Q: How does a small helical binder cover a site where aromatic rings and a methionine lie among charged side chains and bare loop backbone? The target is HisH, a subunit of imidazole glycerol phosphate synthase, from unclassified Gammaproteobacteria.

Target sequence: MKTIAIIDYGMSNLSSVLKAVEYVAPNDNVIVSSSLKEINNADKIIFPGQGAAKKCMSSINDKNLAGIIKKNSIEKPFLGICMGMQVLMDFSDENNGTECLGIIKGKVRRFHKTKDGMKIPHMGWNRVKKKTDHPIWSGIDDNSYFYFVHSYLIEPENKASVIGETEYGEKFCSVIAKDNIIAIQGHPEKSSAIGLKFLKNFIEMS

Starting 71-residue minibinder: QREEDEEAVREFFRKFFEELEEIEKSGDDEESWEEFQEEFFEKAEEIMEKYGISQEEFAELFEEVQEEALQ

Backbone model:
């Protein structure tokens, strides 16, 4: 039995993440926590997020969570979801510039409108092209659909870290992996069987 | 039956793109967008369940209507 901590820093939608993780890890202890002790003692970390980068970073800092997030991202399996991916970068253009956690070298910027009628945010189901044979892809077909809802995208400095790519007017990094860290721009907790398989693969990684 | 179900899904997506256009014109704030996206996803889940449609099939229909909307 492992302890899986879903970090709660005051953002919504945690019930969907909790339900999905409990479903794929029925024999593990899944907790939602803002406690430094509970997070540090967990075996695996899930770092979700939604909304604006500035609000996410303010909430993290107000709860004094930045240090424990950085530490645990190095020491154990760590999954970022949506804003939990973007705030891993150095800096986001959102909200006239937001300094982020700086855990993965790179920046966050808004989509370019490349076609008339194209809508931002990118909202709906879109395909993820597998860029590597990373274990997270076990049992997941190339170009499987995940649910997306975001206006900003990451641009990591190290392109070798990109393990999933999606197109919406332009190509962007939809899944990144670095050491113990995996992060996805989409919402596996809202992506049906494929999303559940993605989460299960994360839980089963060492 | 299947064709009727698919057309109902396409009509749901067409209405989604119409509503999205209205929100963009009104210049609504970030809270209105968050409410819209959550409402859309909840309705989408209900429709997938109602018609017994896989996410893959649902997403393929979404792509078709999205391409229509760009026309």
């Amino acid at each position: 039995m492992k302890t899986i901590a879903i970090i709660d820093y005051g953002m919504s939608n945690l019930s969907s993440v909790l339900k999905a993780v409990e479903y794929v890890a029925p024999n593990d202890n899944v907790i939602v926590s803002s406690s430094l002790k509970e997070i540090n003692n967990a075996d695996k970390i899930i770092f979700p997020g939604q909304g604006a980068a500035k609000k996410c970073m303010s909430s993290i800092n107000d709860k004094n969570l930045a240090g424990i997030i950085k530490k645990n991202s190095i020491e154990k399996p760590f999954l970022g979801i949506c804003m939990g991916m973007q705030v891993l970068m150095d800096f986001s253009d959102e909200n006239n510039g937001t300094e982020c956690l700086g855990i993965i070298k790179g920046k966050v910027r808004r989509f370019h409108k490349t076609k008339d009628g194209m809508k931002i945010p990118h909202m709906g189901w879109n395909r993820v092209k597998k860029k590597t044979d990373h274990p997270i892809w076990s049992g997941i077909d190339d170009n499987s659909y995940f649910y997306f809802v975001h206006s900003y995208l990451i641009e990591p400095e190290n392109k070798a870290s990109v393990i999933g790519e999606t197109e919406y007017g332009e190509k962007f990094c939809s899944v990144i992996a670095k050491d113990n860290i995996i992060a996805i721009q989409g919402h596996p907790e809202k992506s049906s069987a494929i999303g559940l398989k993605f989460l299960k693969n994360f839980i089963e990684m060492s | 039956q299947r064709e009727e179900d698919e057309e109902a899904v396409r009509e749901f997506f067409r209405k989604f793109f119409e509503e999205l256009e209205e929100i963009e014109k009104s210049g609504d704030d970030e809270e209105s967008w968050e409410e819209f996206q959550e409402e859309f996803f909840e309705k989408a889940e209900e429709i997938m369940e109602k018609y017994g449609i896989s996410q893959e099939e649902f997403a393929e229909l979404f792509e078709e209507v999205q391409e229509e909307a760009l026309q």

A: It has to bury the greasy surfaces without stranding polar groups away from water. Every structure and effect on binding here is a computed estimate, not a measurement.

Q: How do the binder mutations E56L and E63D change affinity?

A: They probably lower it sharply. In helix 3, Glu56 and Glu63 lie against target Tyr145, and Glu63 also hydrogen-bonds to it and forms a salt bridge with target Arg127. The variant cannot be placed reliably, so its contacts are unknown.

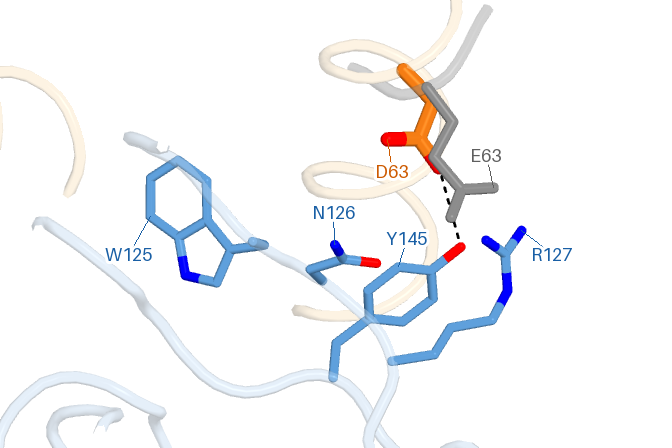
E63D beside target Arg127 and Tyr145, with the old side chain gray, the new one orange and target residues blue. Each close-up shows one of several predicted models, with close polar atoms joined by dashes; only those that persist from model to model count as bonds in the text.

Q: Suppose E30A and E56L are present. Is this a poorer binder?

A: Yes, a far poorer one is predicted. Ala30 in helix 2 meets target Gly51 and Leu56 still touches Tyr145, but binder Gln55 loses its hydrogen bond and packing with target Trp125. That indirect loss may matter, though neither mutation is isolated.

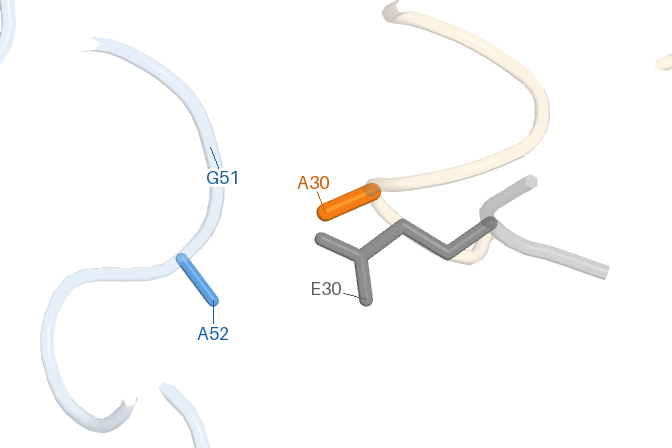
E30A beside target Gly51 and Ala52.

Q: Imagine the baseline, the best design so far, with only F13P, F16L and F36V. How does it compare?

A: Lower affinity is expected. Binder Phe16 and Phe36 both press on target Met123; Leu16 keeps that contact, while Val36 hardly reaches. Pro13 loses a faint contact with target Trp125 and may strain helix 1.

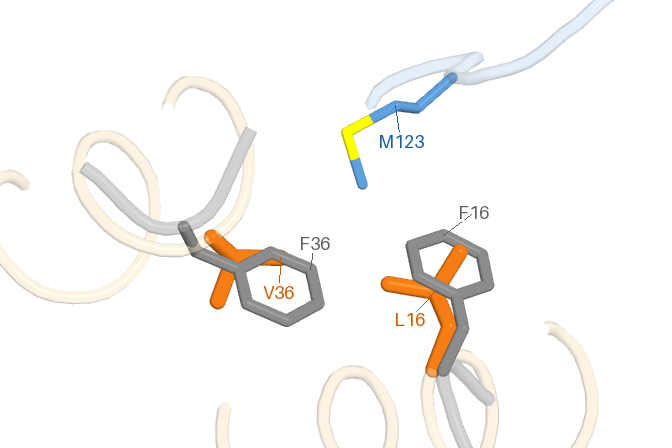
F16L and F36V around target Met123.

Q: Does binding rise after F41P, F62L and E63F?

A: No, predicted binding falls steeply, with no dependable placement. The mutations remove the Phe41 and Phe62 rings from target Trp125 and the acid from beside Arg127. Proline may also disrupt helix 2.

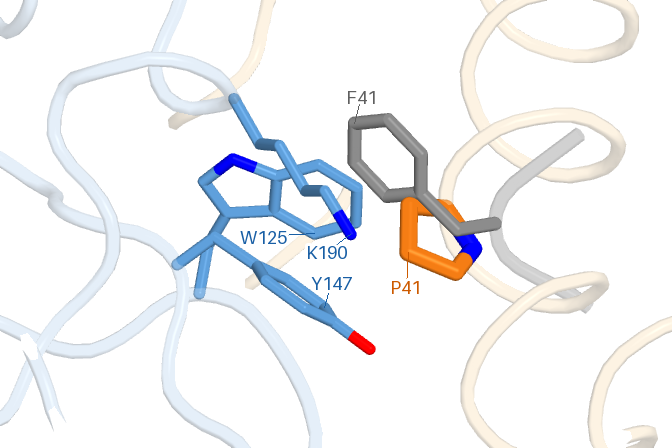
F41P beside target Trp125, Tyr147 and Lys190.

Q: How do M48Q and E63D change affinity?

A: They probably leave it unchanged. Binder position 48 trades a glancing contact with Trp125 for one with Ser192. The shorter Asp63 loses the bridge to target Arg127 but still hydrogen-bonds to Tyr145, suggesting that the bridge is dispensable here.

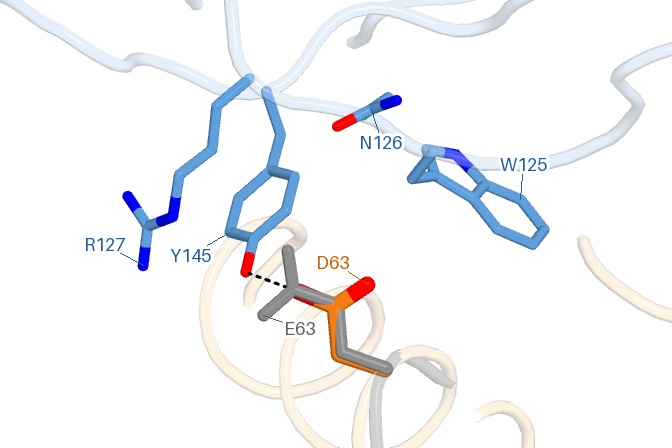
E63D near target Arg127 and Tyr145.

Q: Suppose L70Q is present. Does the binder get worse?

A: No, it is predicted to improve, and this variant becomes the baseline. Leu70 and Gln70 both touch target Gly117 from the end of helix 3, so the contacts don't explain the gain. An amide may better suit this loop edge.

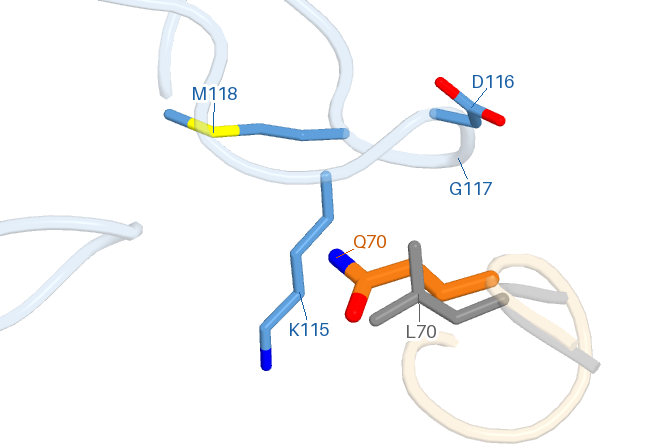
L70Q beside target Gly117 and Met118.

Q: Imagine this baseline with Q55F, A59R and E63G. How does affinity compare?

A: It is modelled as much lower, and the binder shifts. Phe55 still touches target Trp125 but lacks the hydrogen bonds of Gln55. Arg59 puts bulk and charge against Trp125 and Tyr145, while Gly63 lets go of Arg127 and Tyr145.

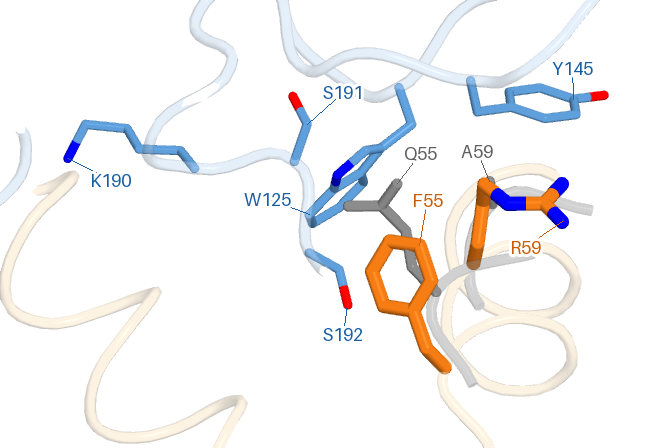
Q55F and A59R near target Trp125, Tyr145 and Ser192.

Q: Does binding rise after Q55Y alone?

A: No, it is predicted to fall greatly. Tyr55 keeps a hydrogen bond to target Trp125 but loses those that Gln55 makes to the backbone of Tyr145 and Ser191. On this baseline, the ring's packing apparently fails to compensate.

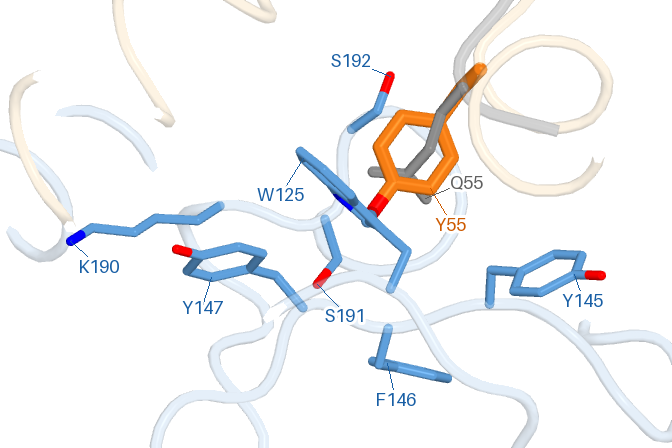
Q55Y among target Trp125, Tyr145 and Ser191.

Q: What do E38A, A44I and E63K do to affinity?

A: They probably cut it severely, and no trustworthy pose emerges. Binder Glu38 has no stable contact to lose. Isoleucine may crowd target Trp125 where Ala44 fits, and Lys63 may repel target Arg127.

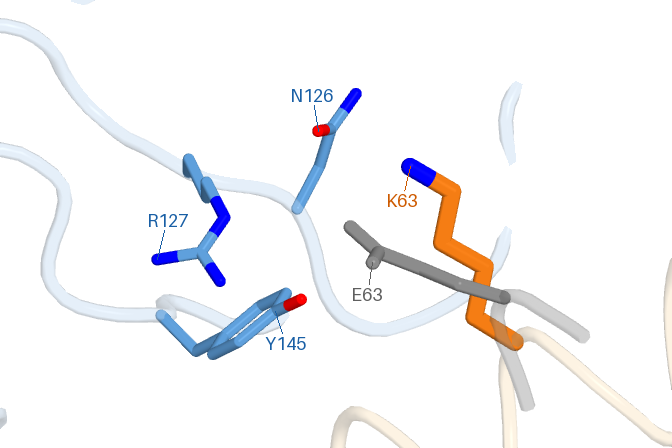
E63K beside target Arg127 and Tyr145.

Q: Suppose the binder carries A59E and E63D. Is it poorer?

A: Yes, far poorer by prediction, with its placement uncertain. Ala59 nestles against target Trp125 and Tyr145, where a larger, charged group may be costly to bury. Since Asp63 is tolerated alongside M48Q, suspicion falls on Glu59.

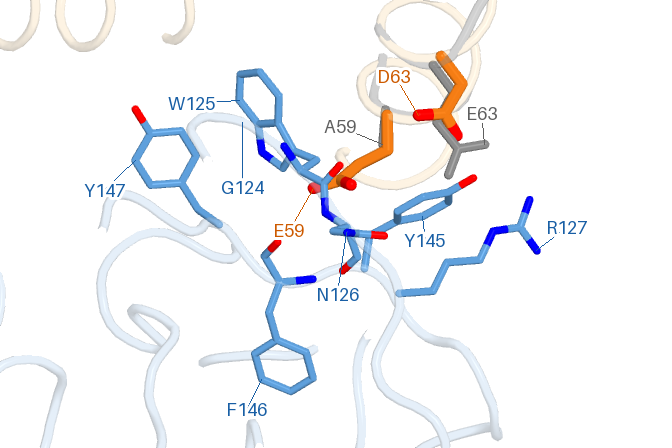
A59E and E63D near target Trp125, Arg127 and Tyr145, with the variant laid onto the earlier pose.

Q: Imagine a variant differing only by W33E, F41V and E56D. How does it fare?

A: Its expected affinity is much lower, and it finds no convincing orientation. In the baseline, Trp33 covers target Pro121 and Met123, Phe41 meets Trp125, Tyr147 and Lys190, and Glu56 touches Tyr145. An acid replacing the indole on that greasy surface is one plausible cost.

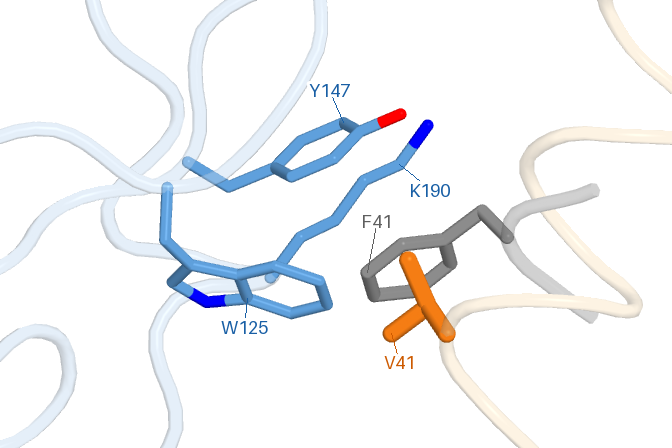
F41V beside target Trp125, Tyr147 and Lys190.

Q: Does binding rise with E34Y and Q37S?

A: Yes, predicted binding rises, and both join the baseline. Glu34 only grazes target Gly51, whereas Tyr34 lies against target Gln50, Gly51, Cys82 and Val149 and hydrogen-bonds to the Val149 backbone. Ser37 keeps the contacts with Met123 and Val149 and adds hydrogen bonding to Tyr147. Binder Glu31 and Glu38 gain salt bridges to target Lys55 and Lys190, respectively. Helix 2 seems better seated, though the credit can't be divided.

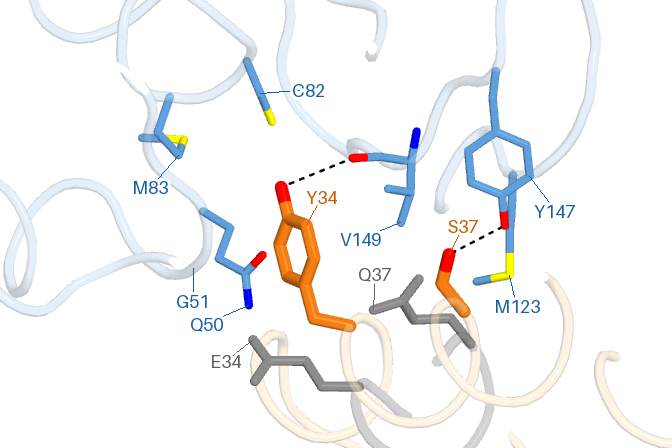
E34Y and Q37S among target Gln50, Gly51, Tyr147 and Val149.

Q: How do F13L, F16A and F58Y change affinity?

A: They probably reduce it greatly. Ala16 cannot reach target Met123, and Leu13 makes no lasting contact, although Tyr58 stays on Trp125. The binder shifts and loses salt bridges to target Lys113 and Lys55, perhaps because the phenylalanines also brace its helices.

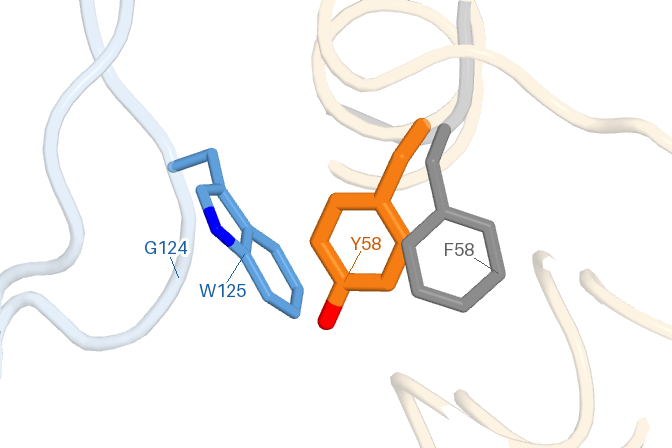
F58Y beside target Gly124 and Trp125, with the old binder laid onto the new pose.

Q: Suppose F16L, A44I and F62M are present. Does binding suffer?

A: Yes, heavily, in the prediction. Leu16 only skims target Met123, and Met62 gives up the ring's contacts with Gly124 and Trp125. The bulkier Ile44 still touches Trp125. Thinner aromatic cover of this stretch may be responsible.

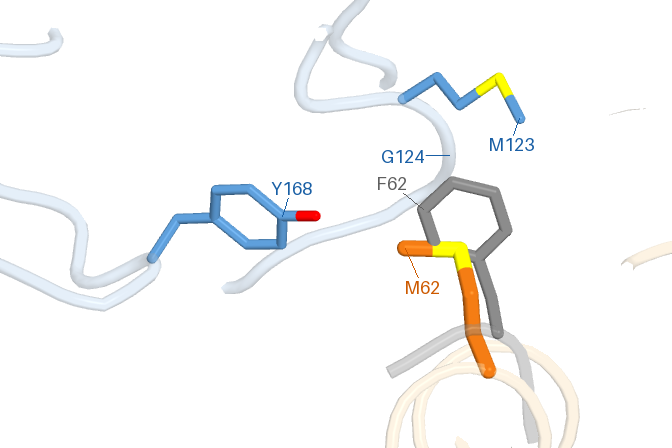
F62M near target Met123, Gly124 and Tyr168, with the old binder laid onto the new pose.

Q: Imagine only F41I and A44N differ from the baseline. How does affinity compare?

A: It is predicted to be lower. Ile41 holds target Tyr147 and Lys190 but loses Trp125, which polar Asn44 scarcely touches. Binder Phe40 leaves that indole too, so the combined uncovering may explain the drop.

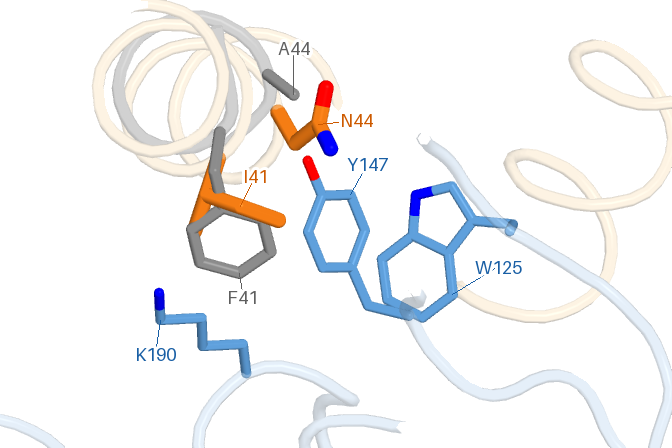
F41I and A44N near target Trp125, Tyr147 and Lys190.

Q: Does binding rise after E38D, Q55Y and Q66R?

A: Yes, it is predicted to rise, making this the baseline. Asp38 keeps the salt bridge to target Lys190. Where Gln66 merely brushes target Tyr168, Arg66 rests against it and hydrogen-bonds to the Trp125 backbone. Tyr55 loses the glutamine's bonds to Trp125 and Ser191 but, unlike in the lone Q55Y variant, bonds to the Tyr145 backbone. Its surroundings may now suit it, or its companions may outweigh its cost.

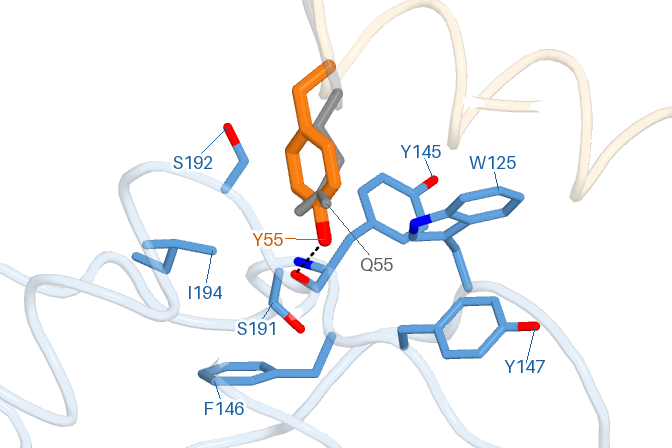
Q55Y among target Trp125, Tyr145, Ser191 and Ser192.

Q: How does F41V alone change affinity?

A: It probably stays about the same, and the baseline keeps Phe41. Val41 loses target Trp125 but retains Tyr147 and Lys190, so a smaller hydrophobic group appears sufficient while other residues cover the indole.

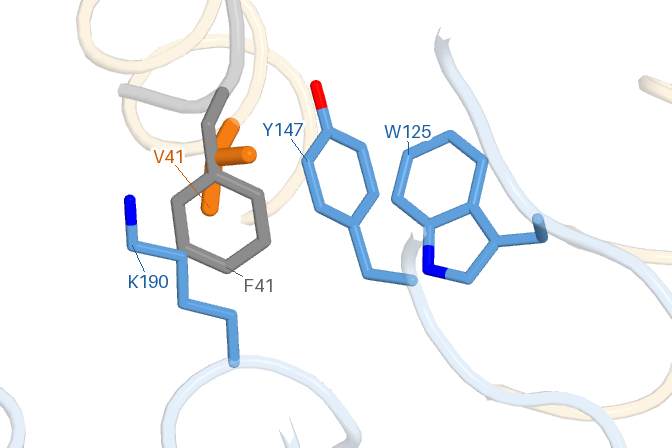
F41V near target Trp125, Tyr147 and Lys190.

Q: Suppose F16I and E22A are present. Is the binder poorer?

A: Yes, it is expected to be. Position 22 has no persistent target contact either way. Ile16 hardly reaches target Met123, and binder Leu20 loses Lys119 and Pro121, suggesting that helix 1 loosens without the ring.

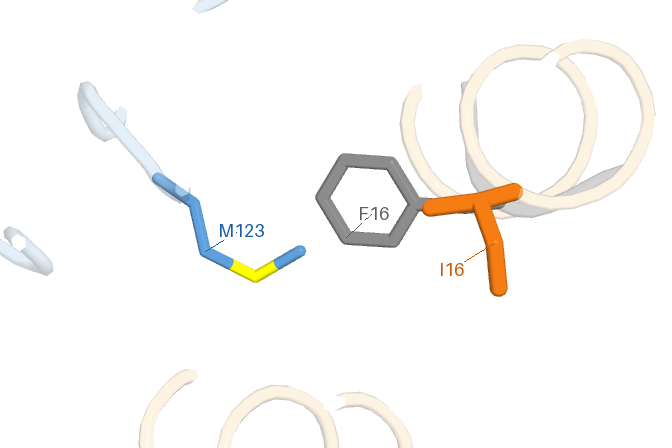
F16I beside target Met123.

Q: Which design is best overall?

A: The one carrying E34Y, Q37S, E38D, Q55Y, Q66R and L70Q. Its interface is confidently modelled, and its predicted binding is far better than the starting design's.

Its sequence: QREEDEEAVREFFRKFFEELEEIEKSGDDEESWYEFSDEFFEKAEEIMEKYGISYEEFAELFEEVREEAQQ

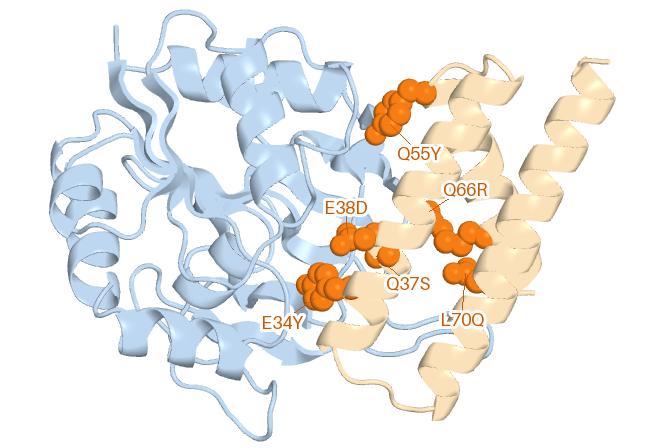
The whole final complex, with the target pale blue, the binder pale orange and side chains that differ from the start as orange spheres.

Q: What does this target want from a binder?

A: The predictions favor hydrophobic cover for target Met123, from binder Phe16, Trp33 and Phe36, and for target Trp125, from Phe40, Phe58 and Phe62, with small alanines at 44 and 59. Position 41 accepts phenylalanine or valine.

Around that core, they favor binder Tyr34 paired with Ser37 near target Val149 and Tyr147, and glutamine at 70. The best design also has acids at 24, 38 and 63 facing target Lys113, Lys190 and Arg127, and Arg66 reaching the Trp125 backbone. Position 55 seems to need a hydrogen bond to the Tyr145 backbone, which tyrosine supplies only in some surroundings.

They disfavor shrinking Phe16 or Phe62, enlarging Ala44 or Ala59, replacing Glu56, removing the acid at 63 and putting proline in a helix. Those warnings come from combined mutations, so each position's share remains uncertain.